An arginine on one helix of the target, an archaeal VapC family toxin from a type II toxin-antitoxin system, offers a binder a positive charge to pair with and a long stem to lie against. Beside it sits a phenylalanine. The binder here is a nanobody of 117 residues, examined through a ranked series of mutants. All structures and binding effects are computed rather than measured, so they may be mistaken.

Target: MPYVYDTYAVLEYLSGNRRYARYFEEDYGFLTVLNLMEVYYAVLTRFGEEAAEEAYSAAATFLLEFGEEDVKEAMKLRFKLRRRGLNISYADALGYHLSLKLKVKFLTGDIVFKGLENVKFVR

Starting nanobody: EVQLVESGGGLVQPGGSLTLSCAASGFTFSLYVMAWYRQAPGKKRELVAYIRGSGKTFYMKSVKGRFTISRDNAKNSVYLQMNSLRAEDTAVYYCAAVRLSIDEEYWGQGTLVTVSS

Here is the predicted structure of the unmutated complex.
């Protein structure tokens, strides 16, 4: 079953958290260039450019392209959730929007998403 | 409290070998990327190798093929086997624990490795 991944899930998988292993290794999924940006930066600041290039290349195999309408819809979704007191990042808003559009679950460890529709919460 | 304690440093001739050890406590060891860094006199501290909780490894080009990182999650320990040592490997070696998702890191005090004739 496919998923849309949040950055936390990717970084936990890359760190070796076995709770996430099946979602990347047995299942499959998608992420966006915003998630790649966050992964690259997290690895760069800790392990340097060579390691960051390797992590980016590995995560890029899940890359899903999106269009201008996805951007606008994701930001409207973020605005709606923020008015309900739910503050999510731009990357998560885009990923969650894409998960709803594609009818696949959004895999996340962020408590803000617990109880929202179409979410696979793993912690 | 978190502790990382390195051991195994010393003086060795070029071409020789050493094994560094790092004993960890105070955190859930298997969730952290464990790494060895080194700092040579007058230089910035640099990554040497890391090993994920899963056992997957990464090596900098300068040490690949000569150094082997390993971990024992049951003993909360990480090791660096250093073979074919060269003068440029002379440095203080540091053990580090890193959890990328929450930007958390811990460091040991370091152990000196000297490679000279």
């Amino acid at each position: 079953m496919p998923y849309v991944y949040d950055t936390y899930a990717v970084l936990e998988y890359l760190s070796g958290n076995r709770r996430y292993a099946r979602y990347f290794e047995e299942d499959y999924g998608f992420l966006t260039v915003l998630n790649l940006m966050e992964v690259y930066y997290a690895v760069l600041t800790r392990f340097g450019e060579e390691a960051a290039e390797e992590a980016y290349s590995a995560a890029a195999t899940f890359l899903l392209e999106f269009g201008e309408e996805d951007v606008k819809e994701a930001m409207k979704l973020r605005f709606k959730l923020r008015r309900r007191g739910l503050n999510i990042s731009y990357a998560d808003a885009l990923g969650y929007h894409l998960s709803l559009k594609l009818k696949v679950k959004f895999l996340t460890g962020d408590i803000v998403f617990k109880g929202l529709e179409n979410v696979k919460f793993v912690r | 409290e978190v502790q990382l304690v390195e051991s195994g440093g010393g003086l060795v001739q070029p071409g020789g070998s050493l094994t560094l050890s790092c004993a960890a406590s105070g955190f859930t060891f298997s969730l952290y990327v464990m790494a060895w860094y080194r700092q040579a006199p007058g230089k910035k501290r640099e990554l040497v190798a890391y090993i994920r909780g899963s056992g997957k490894t990464f090596y900098m080009k300068s040490v690949k093929g000569r150094f082997t990182i390993s971990r024992d999650n049951a003993k909360n320990s990480v090791y660096l086997q250093m073979n074919s040592l060269r003068a440029e490997d002379t440095a203080v070696y540091y053990c580090a624990a890193v959890r990328l998702s929450i930007d958390e890191e811990y460091w040991g005090q370091g152990t000196l490795v000297t490679v000279s004739s």

Numbering runs sequentially along each chain, with no antibody scheme. The target's arginine and phenylalanine are R46 and F47. The nanobody's CDR3 loop covers them, while CDR2 meets the target around S15 and E50. Each mutant is made from, and compared with, the template, meaning the best design so far.

## Mutant 1: position 32

We swap Y to L at position 32 in CDR1, where the tyrosine only grazes target S15. Assuming the binder acquires this swap, the complex is predicted to be less stable. No reliable pose emerges. So faint a contact explains little, though the ring may support its own loop.

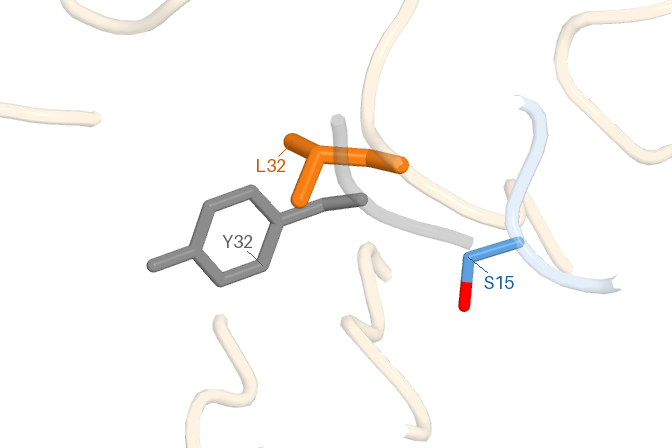
Y to L at position 32 near target S15, with the old side chain gray, the new one orange and target residues blue. Here and below, any dashes link polar atoms that lie close in one sampled model; the text counts only contacts that most of the models share.

## Mutant 2: position 100

The CDR3 leucine nestles among target L11, V43, R46 and F47. L to F at position 100: a worse predicted binder. The mutant cannot be placed with confidence, but a rigid ring is plausibly too bulky for this spot.

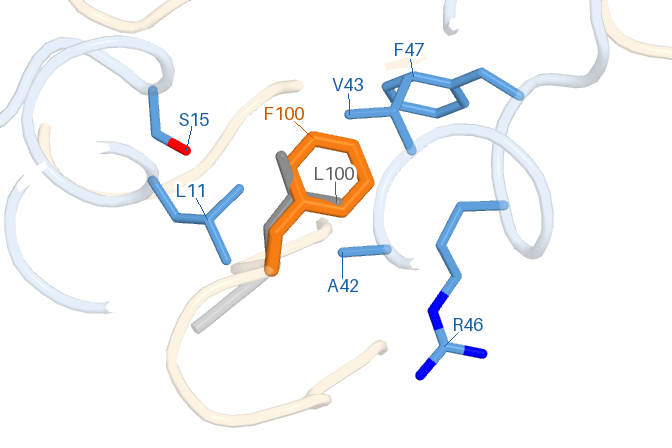
L to F at position 100, with target L11, S15, A42, V43, R46 and F47.

## Mutant 3: positions 32 and 98

Y to F at position 32 comes with V to L at position 98. The tyrosine brushes target S15, and the CDR3 valine rests on target R46 and F47. Against the target, the pair is expected to make for a worse binder. The pose is uncertain, and we cannot separate the lost hydroxyl from the added bulk.

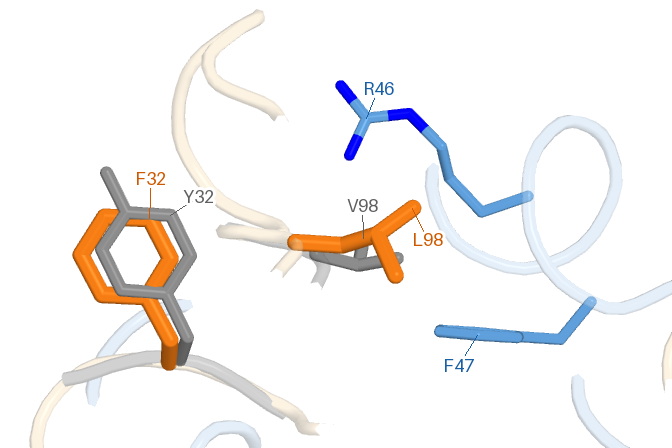
V to L at position 98 and Y to F at position 32, with target R46 and F47.

## Mutant 4: positions 58 and 99

Here we swap F to R at position 58 and R to I at position 99. The CDR2 phenylalanine lies against target E50 and A51, and the CDR3 arginine forms a salt bridge with target E12. This mutant's predicted affinity is lower than the template's. Its geometry is unresolved, and losing either the ring or the charge pair could be responsible.

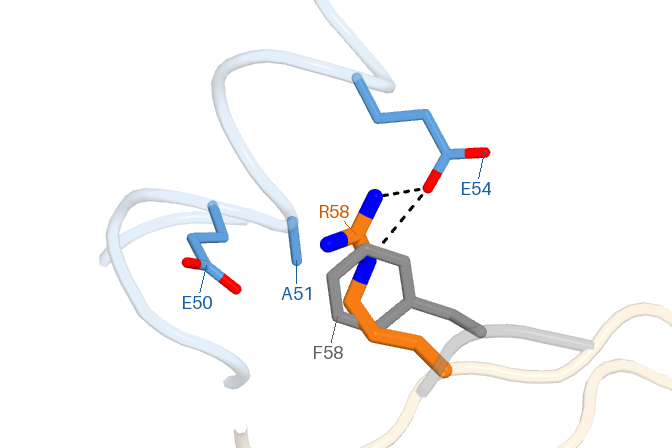
F to R at position 58, with target E50, A51 and E54.

## Mutant 5: position 100

L to G at position 100 removes the side chain that sits among target L11, V43, R46 and F47. In a word, the prediction is worse. No dependable pose results. Glycine presumably leaves the greasy patch uncovered and loosens the loop.

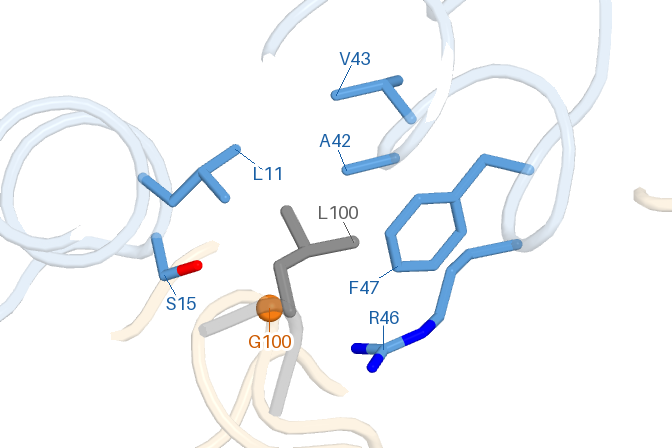
L to G at position 100, with target L11, S15, A42, V43, R46 and F47.

## Mutant 6: position 103

This CDR3 aspartate holds target R46 through a salt bridge and a hydrogen bond from its own backbone. Assuming the binder acquires D to Y at position 103, the modelled complex is about as stable as before, and the template stays. The tyrosine lies against R46, and added contacts include binder Y37 with target F47 and binder M60 with target E50. The salt bridge may be dispensable, or offset by packing.

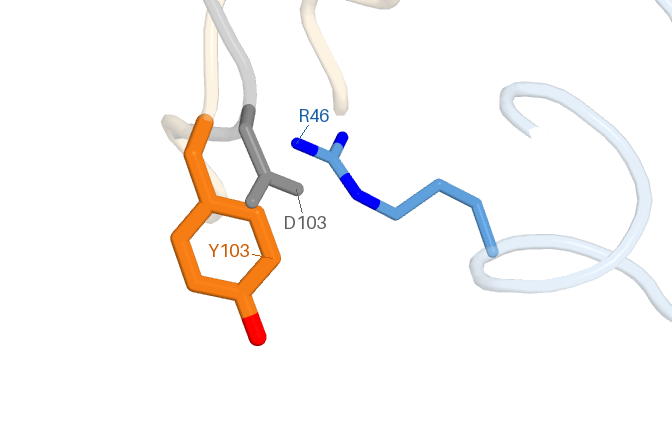
D to Y at position 103, with target R46.

## Mutant 7: position 53

This CDR2 glycine shares a backbone-to-backbone hydrogen bond with target S15. G to V at position 53: essentially no change in predicted binding, so glycine stays. Valine keeps the bond and touches target G16, but other contacts shift, and binder L31 leaves target N17. The gains and losses may cancel.

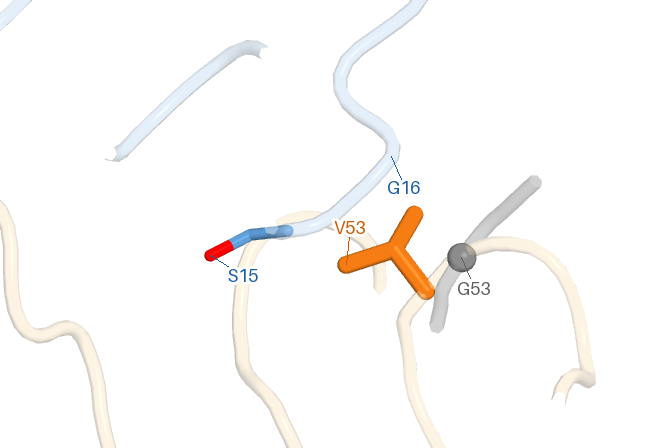
G to V at position 53, with target S15 and G16.

## Mutant 8: position 103

D to G at position 103 deletes the carboxylate paired with target R46. Against the target, it makes for a roughly unchanged binder in the prediction, and is not kept. The backbone hydrogen bond survives without the salt bridge. Since tyrosine is tolerated too, this charge appears to contribute little.

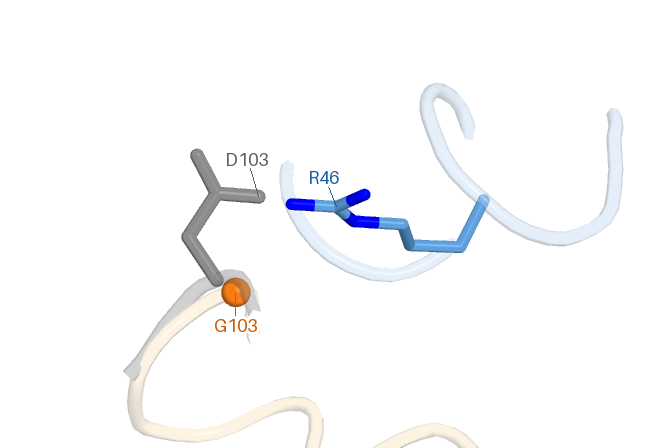
D to G at position 103, with target R46.

## Mutant 9: position 53

We swap G to L at position 53, where glycine offers only its backbone bond to target S15. The mutant's computed affinity is far higher than the template's, and it becomes the new template. Leucine retains the bond and spreads over target S15, G16 and N17, while binder I102 gains contact with target Y8. Leucine's extra reach probably lets it cover a loop that valine only partly meets.

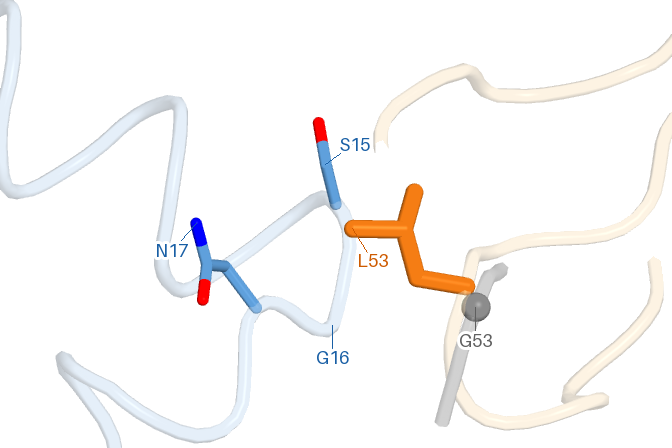
G to L at position 53, with target S15, G16 and N17.

## Mutant 10: position 100

L to I at position 100 moves the branch point of the side chain facing target L11, V43, R46 and F47. Summed up in a word, the predicted effect is worse. Isoleucine keeps those neighbors and adds target A42, but binder R52 and E105 lose packing against target S15 and R46, respectively. Branching next to the backbone may strain the fit.

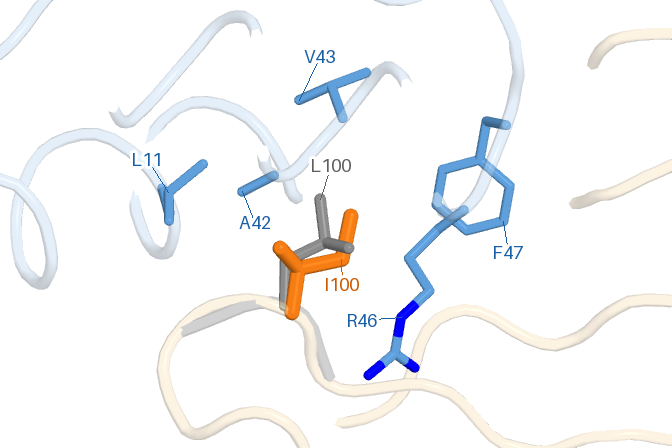
L to I at position 100, with target L11, A42, V43, R46 and F47.

## Mutant 11: position 100

Now take L to Y at position 100, again amid target L11, V43, R46 and F47. With this swap, the complex is expected to be far less stable. Tyrosine adds contact with target A42 and a hydrogen bond to target S15, so the contacts alone do not explain the loss. As with phenylalanine, crowding by the ring is a reasonable guess.

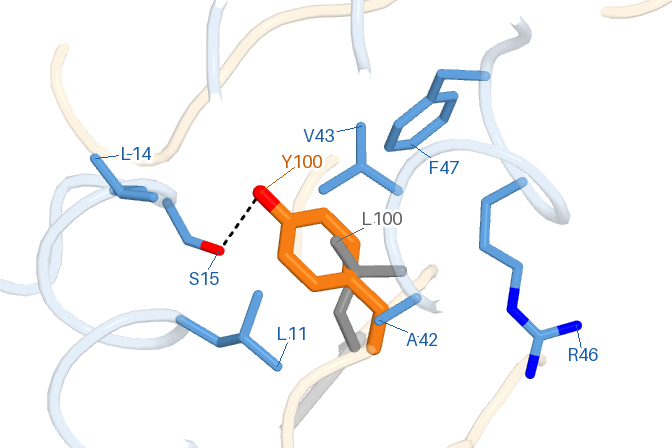
L to Y at position 100, with target L11, L14, S15, A42, V43, R46 and F47.

## Mutant 12: position 101

This CDR3 serine touches target Y8 and E12 and hydrogen bonds to the latter. S to E at position 101: a far worse predicted binder. There is no trustworthy pose, but replacing a small hydrogen bond donor with a longer acid likely brings repulsion from E12.

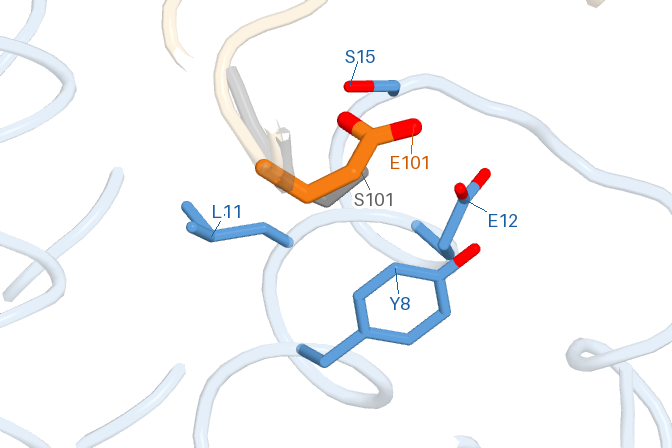
S to E at position 101, with target Y8, L11, E12 and S15.

## Mutant 13: positions 52 and 104

R to G at position 52 comes with E to W at position 104. The CDR2 arginine bonds to the backbone of target L14, leans on target S15 and pairs with target E54. The CDR3 glutamate hardly reaches target R46. Together the swaps make for a better predicted binder, and both enter the template. Glycine merely skims S15, and tryptophan stays marginal to R46. No new contact explains the gain, and this mutant alone cannot assign the credit.

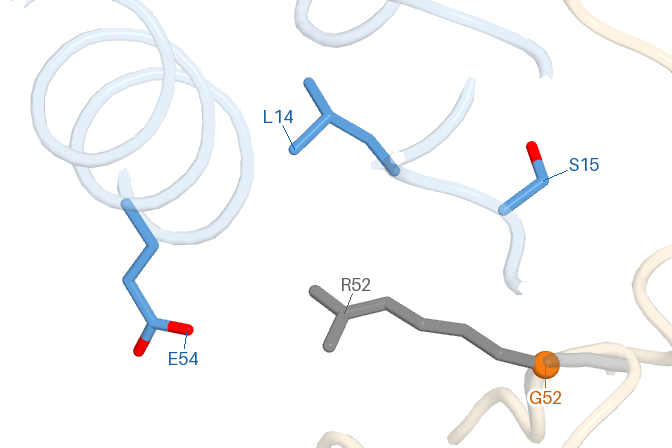
R to G at position 52, with target L14, S15 and E54.

## Mutant 14: position 52

G to R at position 52 replaces the glycine skimming target S15, leaving binder W104 in place. The modelled affinity is far lower than the template's, although arginine regains its salt bridge with target E54. This isolates position 52 and points to glycine as the useful half of the previous pair. Accommodating a long, charged side chain here may cost more than the bridge repays.

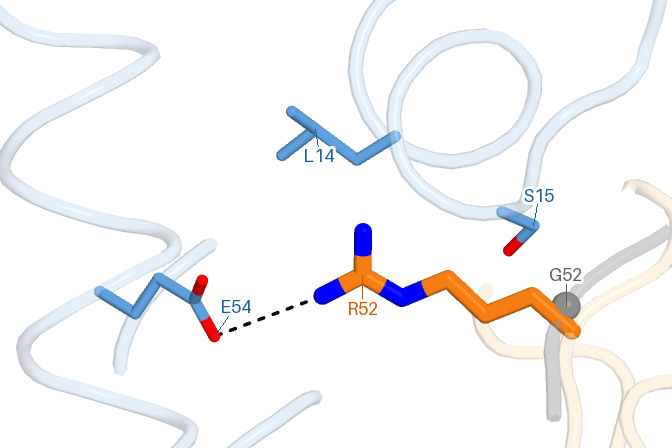
G to R at position 52, with target L14, S15 and E54.

## Mutant 15: positions 99 and 100

We combine R to H at position 99 with L to I at position 100. The arginine pairs with target E12, and the leucine now contacts target L11, R46 and F47. In brief, the prediction is far worse. Histidine scarcely reaches E12, while isoleucine keeps leucine's neighbors. The lost salt bridge is a suspect, but isoleucine is unfavorable by itself on an earlier template, so both may contribute.

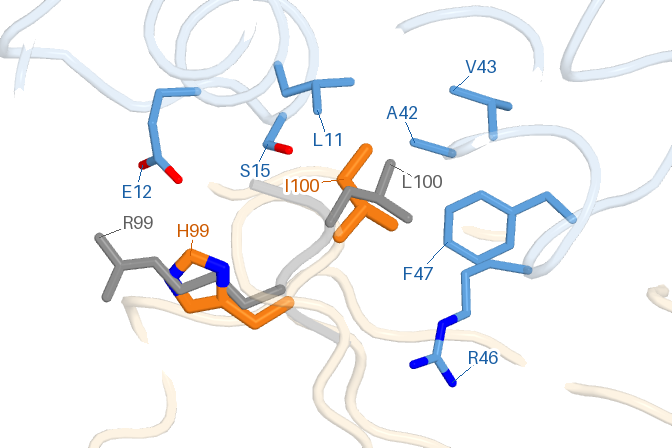
L to I at position 100 and R to H at position 99, with target L11, E12, S15, A42, V43, R46 and F47.

## Mutant 16: position 53

The binder's leucine covers target S15, G16 and N17. Assuming the binder acquires L to Q at position 53, the predicted complex is less stable. Glutamine preserves that packing and the backbone bond to S15, and adds a hydrogen bond to the backbone of N17. Stripping water from its amide probably costs more than the new bond returns.

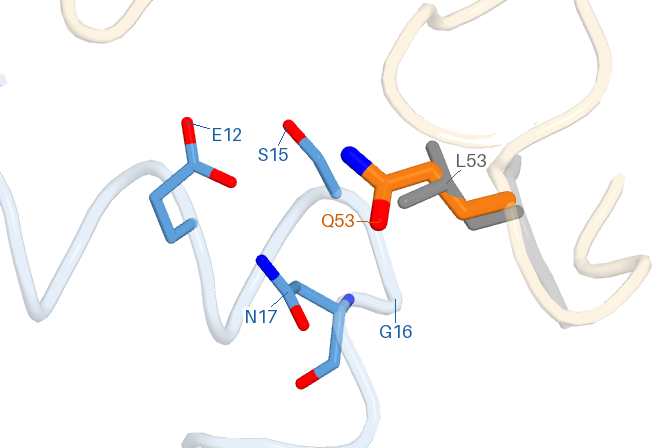
L to Q at position 53, with target E12, S15, G16 and N17.

## Mutant 17: positions 52 and 105

Binder G52 just brushes target S15, while E105 in CDR3 lies against target R46 and pairs with its charge. G to H at position 52 with E to M at position 105: a far worse predicted binder. Histidine contacts S15 and bonds to the backbone of target L14. Methionine still touches R46, but the salt bridges from binder positions 105 and 103 vanish. Bulk at 52, lost charge pairing or both could be the cause.

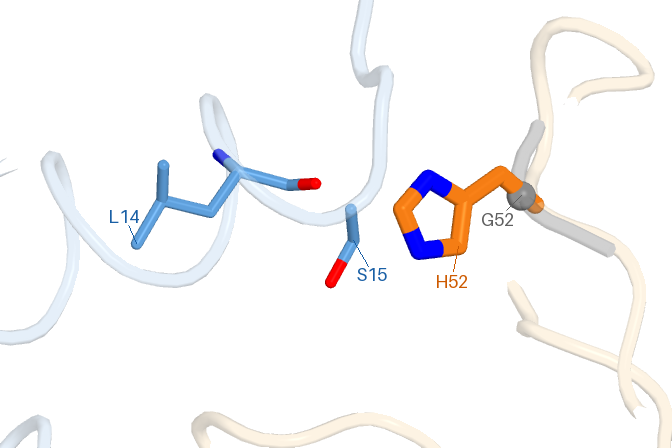
G to H at position 52, with target L14 and S15.

## Mutant 18: position 54

This CDR2 serine hydrogen bonds to the backbone of target G16. Against the target, S to D at position 54 is predicted to make for a better binder, and it joins the template. Aspartate gives up the bond and simply rests on G16, which does not explain the gain. Longer-range attraction to target R18 is possible, although no salt bridge is modelled.

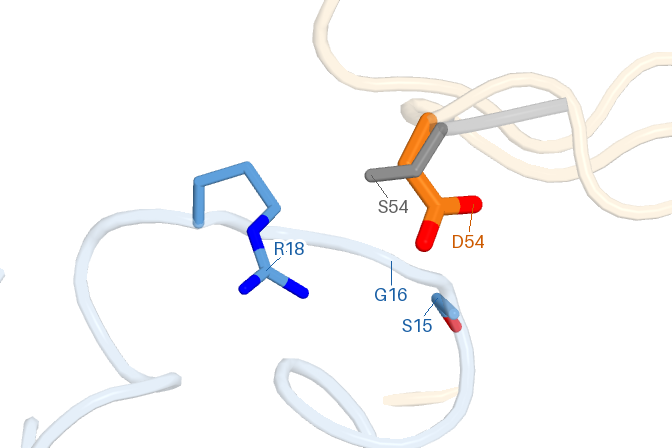
S to D at position 54, with target S15, G16 and R18.

## What the target wants

The best design carries G52, L53, D54 and W104, and its predicted binding ranks far above the start's, with a confidently modelled interface.

Final nanobody: EVQLVESGGGLVQPGGSLTLSCAASGFTFSLYVMAWYRQAPGKKRELVAYIGLDGKTFYMKSVKGRFTISRDNAKNSVYLQMNSLRAEDTAVYYCAAVRLSIDWEYWGQGTLVTVSS

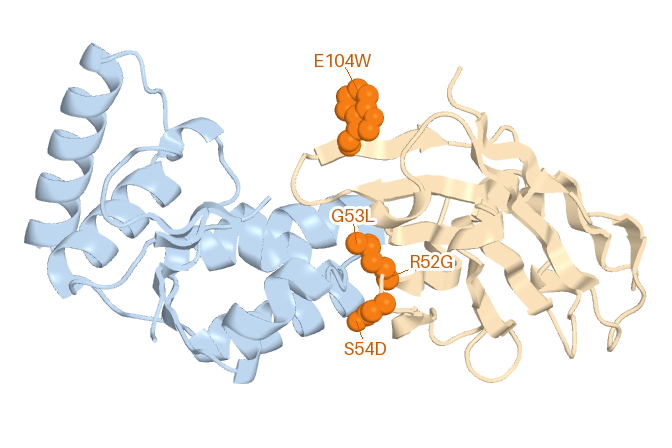
The final complex, with the target pale blue, the binder pale orange and side chains that differ from the start as orange spheres.

The predictions favor a hydrophobic center, with binder V33, L47, Y50, V98 and L100 gathered around target F47, and binder F58 on the adjoining helix. Position 100 prefers leucine to every alternative tried, so avoid aromatic rings, isoleucine and glycine there. In CDR2, they favor glycine at 52, aspartate at 54 and a nonpolar side chain at 53 long enough to span target S15 to N17. Leucine outranks both valine and glutamine in that role, and arginine at 52 is best avoided.

Around this center, the favored designs match the target's charges. Binder R99 and the small donor S101 face target E12, and glutamate at 101 is strongly disfavored. Binder E105 and D103 pair with target R46, although 103 tolerates glycine or tyrosine and 105 is never varied alone. Binder W104 has no demonstrated benefit. Throughout, the predictions favor side chains of suitable size and polarity over those that merely add a hydrogen bond or salt bridge.